A nanobody against a helical face of an alphaproteobacterial toxin

A surface that is partly greasy and partly charged asks a binder to cover hydrocarbon without stranding the charges beside it. This site, on a toxin from Alphaproteobacteria, lies mainly on helices, where leucine, isoleucine, valine and tyrosine side chains sit among glutamines and acidic residues. The binder is a nanobody (VHH), numbered sequentially along its chain. All structures and outcomes here are computed estimates, not laboratory measurements.

Target sequence: MNYRLSAKAEADLIQIYIDGVQDFGVAQAETYQDKIDQTIELIAENPEMARLRDEITPPVRIHPVHAHVIIYLVDDNRMVRILRVRHGRENWPENPIG

Starting nanobody: QVQLVESGGGLVQAGGSLRLSCAASGSDFSIILMGWYRQAPGKQRELVAVIRPSGKKRYADSVEGRSTISSDNAKNTVYLQLSSLKPEDTAVYYCNAGLLGLGVLSGYGDYWGQGTQVTVSS

Backbone model:
């Protein structure tokens, strides 16, 4: 079954791609996007593999992928909702979905 | 200088189909990303579909299963096939490109077409 990307998560992935092309070239940027896609698919197959982080407001689940973190929730229908894909060096714990 | 030109919009009945085209012309650029966005009256512009040079595609939830993005790289043209159209698909559709190598590095969102109106009647 599926996952859903928020509008902000879609924008995050686009910006990551553009930055990656600028910094490393198209081939590397495509590989990085493929890894993010694979990780999102793994999350969709195992929605609760990452614990809900109650210490964060609002509470979210976090899964790392290289230099980024995938921030997500699982809704009442067990649909994975990808909220953001943010750089690990950002202060995302203070405002995870932003 | 880059110019993006959308075409293919029009008035169509609900359940109908349209094929939108976005042709990029000019020199001194490489296209690294092309996408379609739409803006309905009183709404913010939203992503519809995006395609990368690898051919990988992504679609907004609202059009998933009802749209197909494709490209003809020889013509610098991107297509958006819309099907099973609903009145809520009524919007101006814009194409957007991320460009590299124009003497200035341009971010995604810098080059937009003029838009093509899609109106879906009930």

Initially, the nanobody's CDR1 residues Ile32 and Leu33 lie against target Tyr17, Ile18 and Val21, while CDR3 residues Leu105 and Tyr108 cover Ile14, Ile18 and Gln22. CDR2 faces target Leu13, Tyr17, Glu30, Gln33 and Asp34, and the framework reaches Arg4 and Glu10. Every mutation is in the nanobody, and each mutant is built on and compared with the incumbent, the best design so far.

The CDR1 mutation p.Ile32Val is predicted to be advantageous. Like isoleucine, valine makes a backbone hydrogen bond to target Tyr17 and rests on Val21, but it also touches Val26. The shorter branched side chain may settle more closely into this nonpolar patch. The mutant becomes the incumbent.

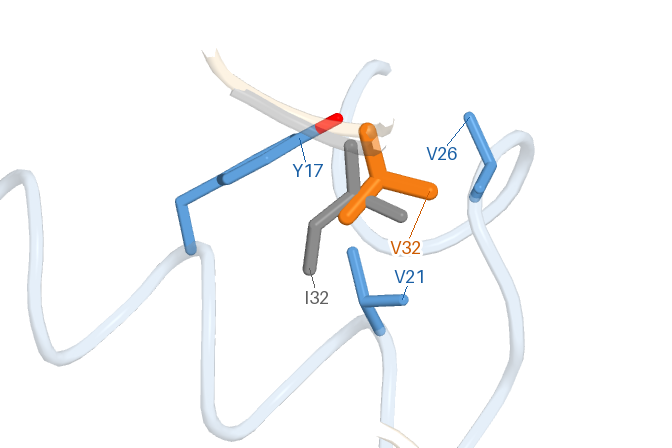
Position 32 in p.Ile32Val beside target Tyr17, Val21 and Val26, with the old side chain gray, the new one orange and target residues blue. Dashes in these pictures mark polar contacts in a single prediction; some don't hold up in repeat predictions, and the text doesn't count them.

In CDR3, p.Gly107Arg is predicted to be damaging. Neither residue contacts the target steadily, and nanobody Arg52 even gains a hydrogen bond to target Gln33. The contacts do not explain the result, though the loop may need glycine's flexibility. Gly107 stays.

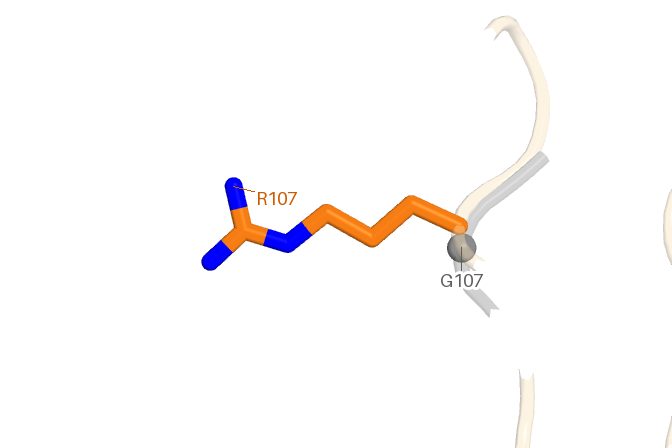
The site of p.Gly107Arg, with no target residue close enough to draw.

The mutant p.Pro53Lys + p.Tyr108Val is predicted to be damaging. In the incumbent, CDR2 Pro53 rests on target Val26, whereas lysine only grazes Tyr17. Valine at CDR3 position 108 loses tyrosine's contacts with Ile14 and Ile18, and nanobody Val32 leaves Val26. Reduced nonpolar coverage is a plausible cause, but cannot be assigned to either mutation. Neither is kept.

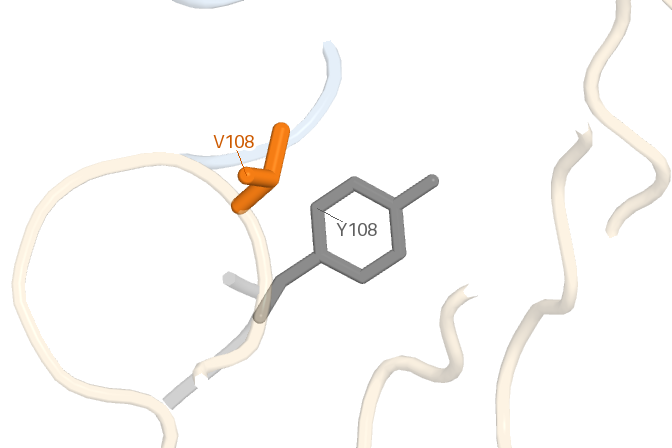
The p.Tyr108Val site, with the old binder laid onto the new pose and no target residue near enough to draw.

For p.Arg52His in CDR2, the prediction is severely damaging. Arginine lies along target Tyr17, Glu30 and Gln33 and forms salt bridges with Glu30 and Asp34; with histidine, no reliable binding arrangement emerges. Shorter and mostly uncharged at neutral pH, histidine probably cannot serve this acidic cluster. Arg52 is retained.

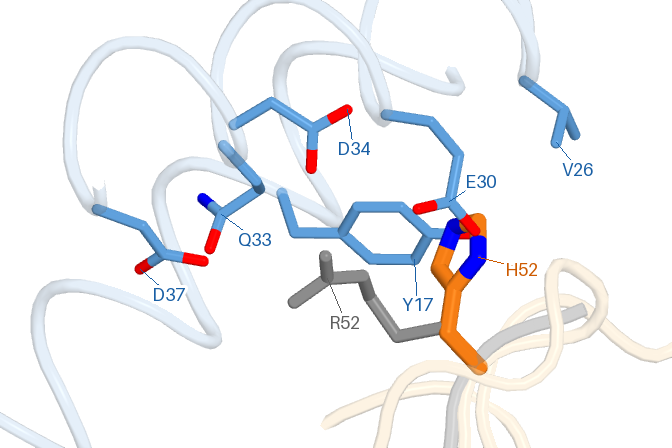
The p.Arg52His mutant laid onto the earlier pose, near target Tyr17, Glu30, Gln33, Asp34 and Asp37.

Together, p.Arg58Tyr + p.Leu105Phe are predicted to be damaging. CDR2 position 58 trades a salt bridge with target Asp37 for contact with Leu13 and hydrogen bonds to Gln33 and Asp37. Phenylalanine in CDR3 touches Ile18, Val21 and Gln22, just as leucine does. Elsewhere, nanobody Val32 leaves Val21 and Lys56 loses its salt bridge to Asp34. The new polar contacts may not repay the lost ion pairs, and the incumbent stands.

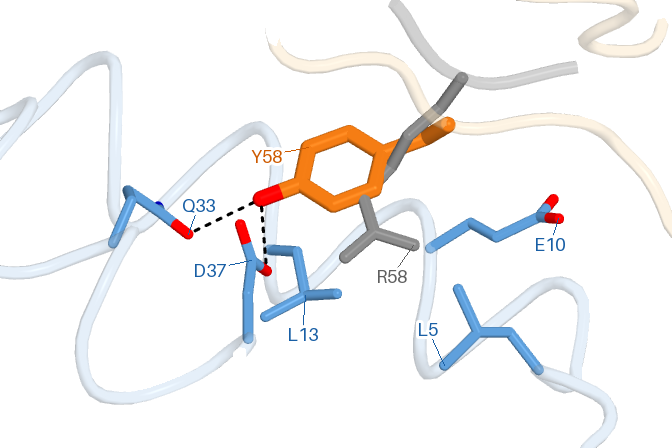
Position 58 in p.Arg58Tyr, with target Glu10, Leu13, Gln33 and Asp37.

The combination p.Leu33Tyr + p.Ser54Arg is predicted to be severely damaging. In the incumbent, CDR1 Leu33 sits on target Tyr17 and Ile18, and CDR2 Ser54 hydrogen-bonds to Glu30 through both backbone and side chain. The mutant cannot be placed with confidence and is dropped. Either larger residue might crowd a close fit, even though arginine complements Glu30 in charge.

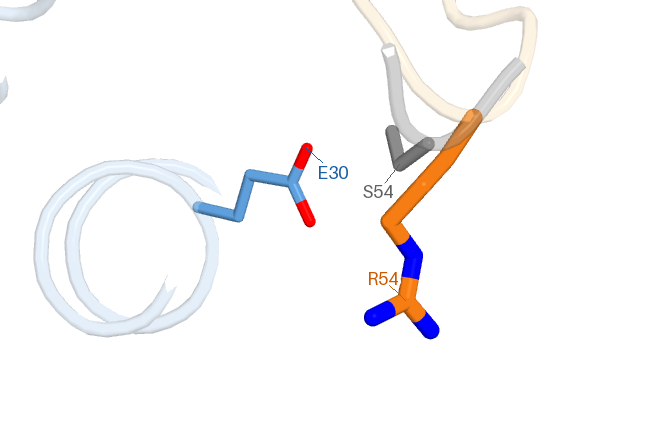
The p.Ser54Arg substitution beside target Glu30.

The pair p.Ser54Ala + p.Tyr108Asn is also predicted to be strongly damaging. Alanine keeps the backbone bond to target Glu30 but has no hydroxyl for the side-chain bond, while asparagine gives up Ile14 and Ile18. Nanobody Val32 loses Val26, although Arg52 gains a bond to Gln33 and Pro53 touches Tyr17. Either the polar or the nonpolar loss could be responsible, and both mutations are discarded.

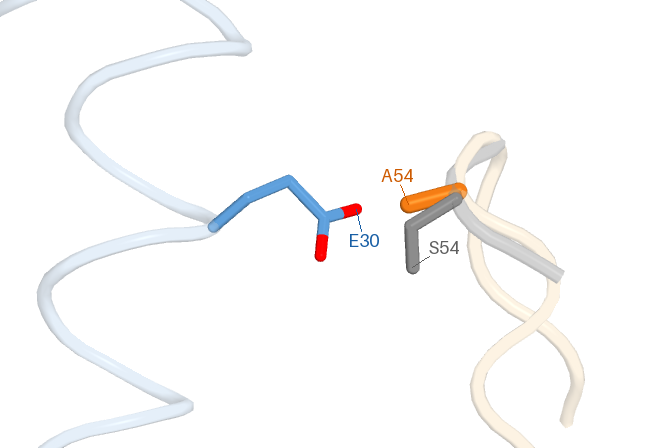
The p.Ser54Ala substitution next to target Glu30.

With p.Pro53Tyr + p.Ser106Asn, the change is predicted to be advantageous. Tyr53 preserves proline's contact with target Val26 and adds backbone hydrogen bonds to Tyr17 and Glu30. CDR3 position 106 has no steady partner before or after. Nanobody Val32 loses Val21, and Arg58 leaves Asp37, now pairing with Glu10 and touching Leu13. The new hydrogen bonds suggest that Tyr53 drives the gain, although it is not tested alone. Both mutations enter the incumbent.

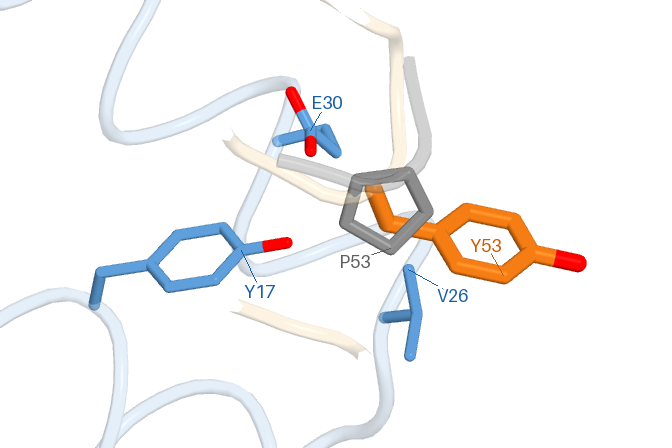
Position 53 in p.Pro53Tyr, among target Tyr17, Val26 and Glu30.

The mutant p.Arg58Leu + p.Gly98Tyr is predicted to be tolerated, with no clear change. Leucine exchanges the Glu10 salt bridge and Leu13 contact for target Ile14, and CDR3 Tyr98 reaches Ile18, where glycine has no steady contact. Nanobody Val50 gains Ile14 and Val32 settles against Tyr17 and Val21, but the backbone hydrogen bonds at positions 32 and 53 disappear. Nonpolar gains seem to offset polar losses, and the incumbent is unchanged.

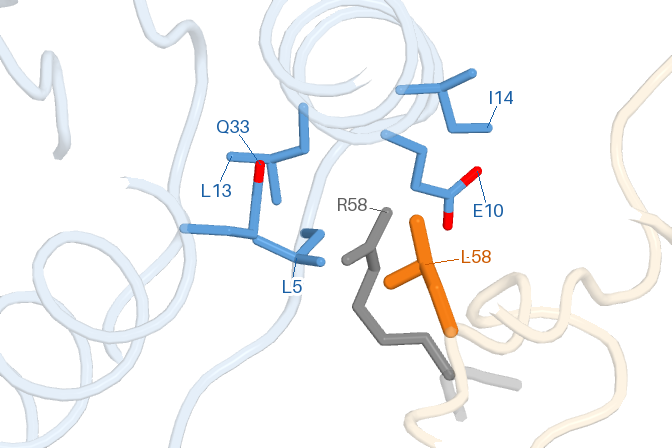
Position 58 in p.Arg58Leu, with target Glu10, Leu13 and Ile14.

A strongly damaging effect is predicted for p.Arg58Asn + p.Leu105Val. Asparagine keeps neither of arginine's target partners, Glu10 and Leu13, and valine falls away from Ile18, Val21 and Gln22. Both shorter side chains lose contact with nothing gained in exchange, which probably explains the decline. Neither is adopted.

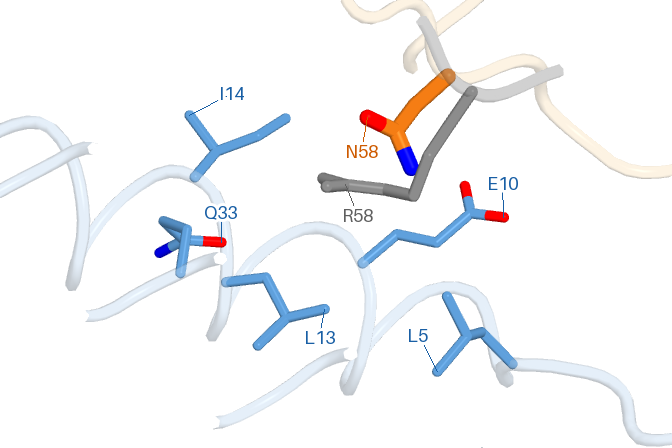
Position 58 in p.Arg58Asn, with target Glu10, Leu13 and Gln33.

On its own, p.Tyr108Val is predicted to be tolerated, scarcely differing from the incumbent. Valine leaves target Ile14 but keeps Ile18, reaches Val21 and Gln22, and makes a backbone hydrogen bond to Gln22. Nanobody Val32 regains Val21, and Arg58 regains Asp37. Unlike in the earlier Lys53 mutant, valine finds a seat here, so the ring appears dispensable in this background. With no gain, Tyr108 stays.

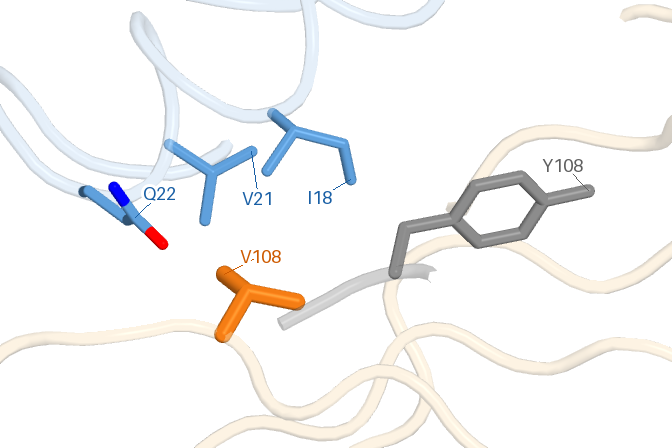
The p.Tyr108Val site with the old binder laid onto the new pose, beside target Ile18, Val21 and Gln22.

The charge reversal p.Arg58Glu is predicted to be severely damaging. Arginine pairs with target Glu10 and touches Leu13, whereas the glutamate mutant has no dependable pose. Since neutral leucine is tolerated alongside Tyr98, repulsion from Glu10 and Asp37 may matter beyond the loss of the salt bridge. Arg58 remains.

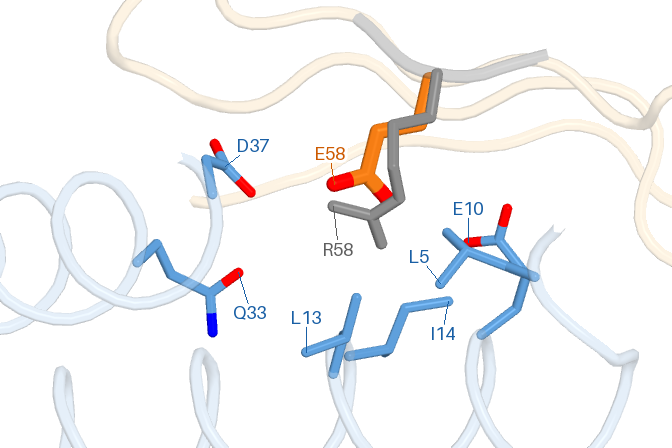
The p.Arg58Glu mutant laid onto the earlier pose, near target Glu10, Leu13 and Asp37.

In CDR1, p.Asp28Gly + p.Ser30Thr is predicted to be advantageous. Neither position contacts the target steadily in either form, but nanobody Val32 recovers target Val21. The effect is presumably indirect, perhaps from a reshaped loop or one less negative charge facing an acidic site. The two mutations cannot be separated, and both join the incumbent.

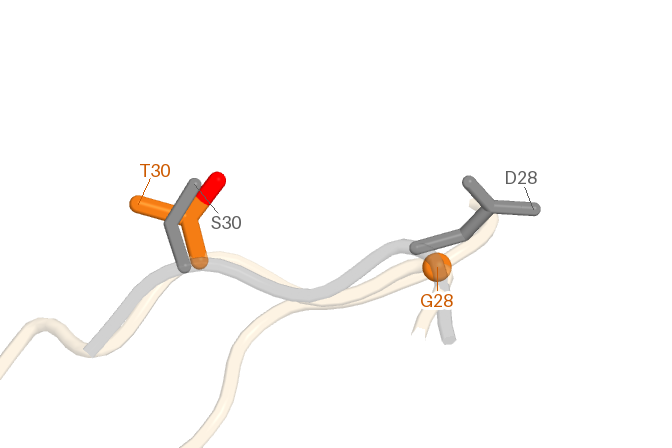
The sites of p.Asp28Gly + p.Ser30Thr, with no target residue close enough to draw.

The CDR3 mutation p.Gly98Asn is predicted to be damaging. Asparagine rests on target Ile18, which glycine only brushes, and nanobody Tyr108 gains Gln22. However, Leu105 loses Ile18, and salt bridges from Arg52 to Asp37 and from Arg58 to Glu10 break. Given that tyrosine is tolerated here alongside Leu58, the trouble may be a small polar amide against hydrocarbon more than size. Gly98 is kept.

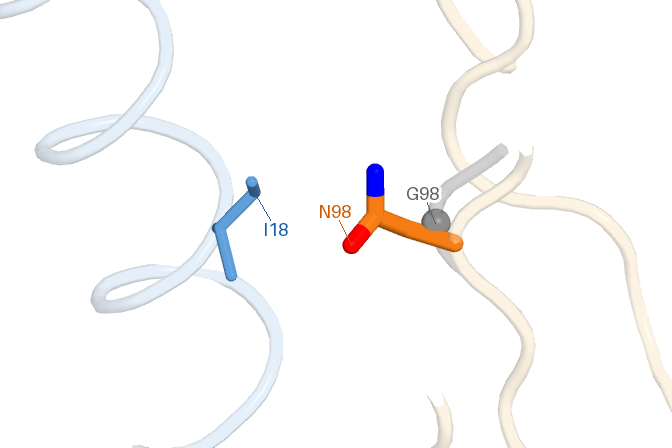
The p.Gly98Asn substitution beside target Ile18.

For p.Val32Phe + p.Arg58Tyr, the predicted outcome is strongly damaging. Phenylalanine keeps the backbone bond to target Tyr17 and touches Tyr17, Ile18 and Val21, but misses Val26, while nanobody Leu105 loses Ile18. Tyr58 keeps Leu13 and swaps the Glu10 salt bridge for a hydrogen bond to Gln33. Crowding by the phenyl ring and the lost charge are both plausible causes. The incumbent holds.

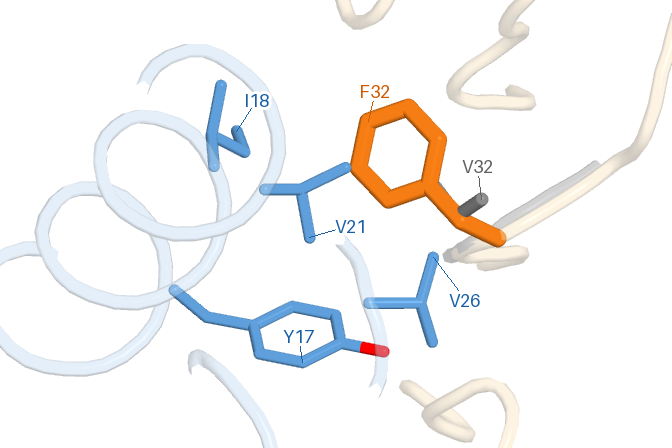
Position 32 in p.Val32Phe, among target Tyr17, Ile18, Val21 and Val26.

The pair p.Gly98Asn + p.Gly107Arg is predicted to be damaging, like each mutation alone. Asn98 again rests on target Ile18, and Arg107 again finds no steady partner. Nanobody Arg58 gains a salt bridge to Asp37, but Leu105 loses Ile18 and Tyr108 loses Ile14, suggesting that CDR3 covers the nonpolar patch less well. Both glycines stay.

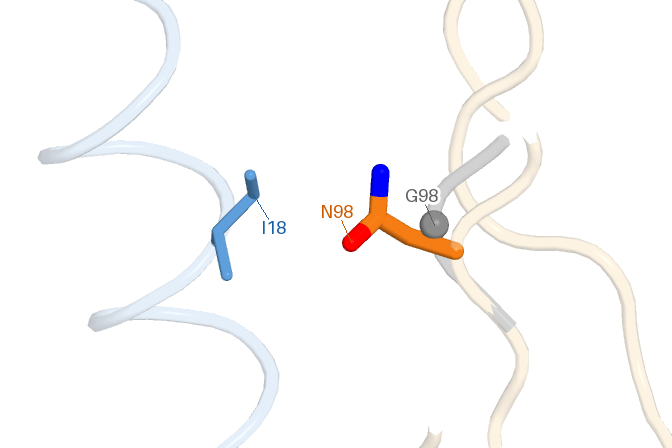
Position 98 in p.Gly98Asn, with target Ile18.

The best design overall carries p.Asp28Gly + p.Ser30Thr + p.Ile32Val + p.Pro53Tyr + p.Ser106Asn. It is predicted to be far better than the starting nanobody, and its interface is modelled with confidence.

Final nanobody: QVQLVESGGGLVQAGGSLRLSCAASGSGFTIVLMGWYRQAPGKQRELVAVIRYSGKKRYADSVEGRSTISSDNAKNTVYLQLSSLKPEDTAVYYCNAGLLGLGVLNGYGDYWGQGTQVTVSS

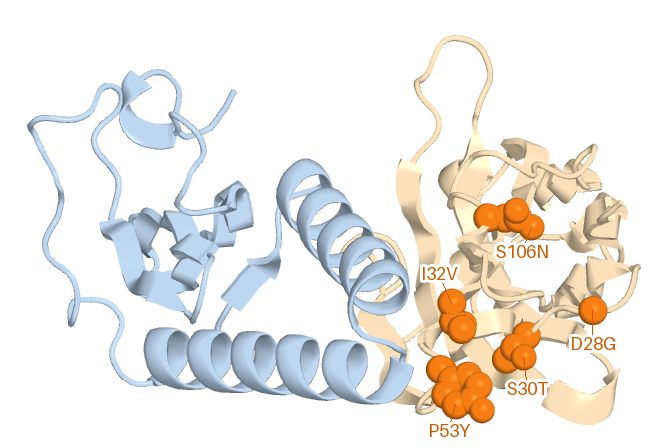
The final complex, with the target pale blue, the nanobody pale orange and side chains that differ from the start as orange spheres.

For the target's acidic residues, the predictions favor long cationic side chains: nanobody Arg52 for Glu30, Asp34 and Asp37, Lys56 for Asp34, and Arg58 for Glu10. They also favor keeping the small hydroxyl of Ser54 at Glu30, although it is changed only in double mutants. Framework Leu47 on Glu10 and Ile14, and Asp61 paired with Arg4, complete the interface but are untested.

Over target Ile14, Tyr17, Ile18, Val21 and Val26, the predictions favor well-fitted nonpolar groups: compact Val32, leucines at 33 and 105, Tyr53 with its backbone hydrogen bonds, and tyrosine or, in a suitable background, valine at 108. Gly28 with Thr30 appears to help from outside the interface. The predictions argue against histidine at 52, negative charge at 58, asparagine at 98 and arginine at 107, and, less certainly, against aromatic bulk at 32 or 33.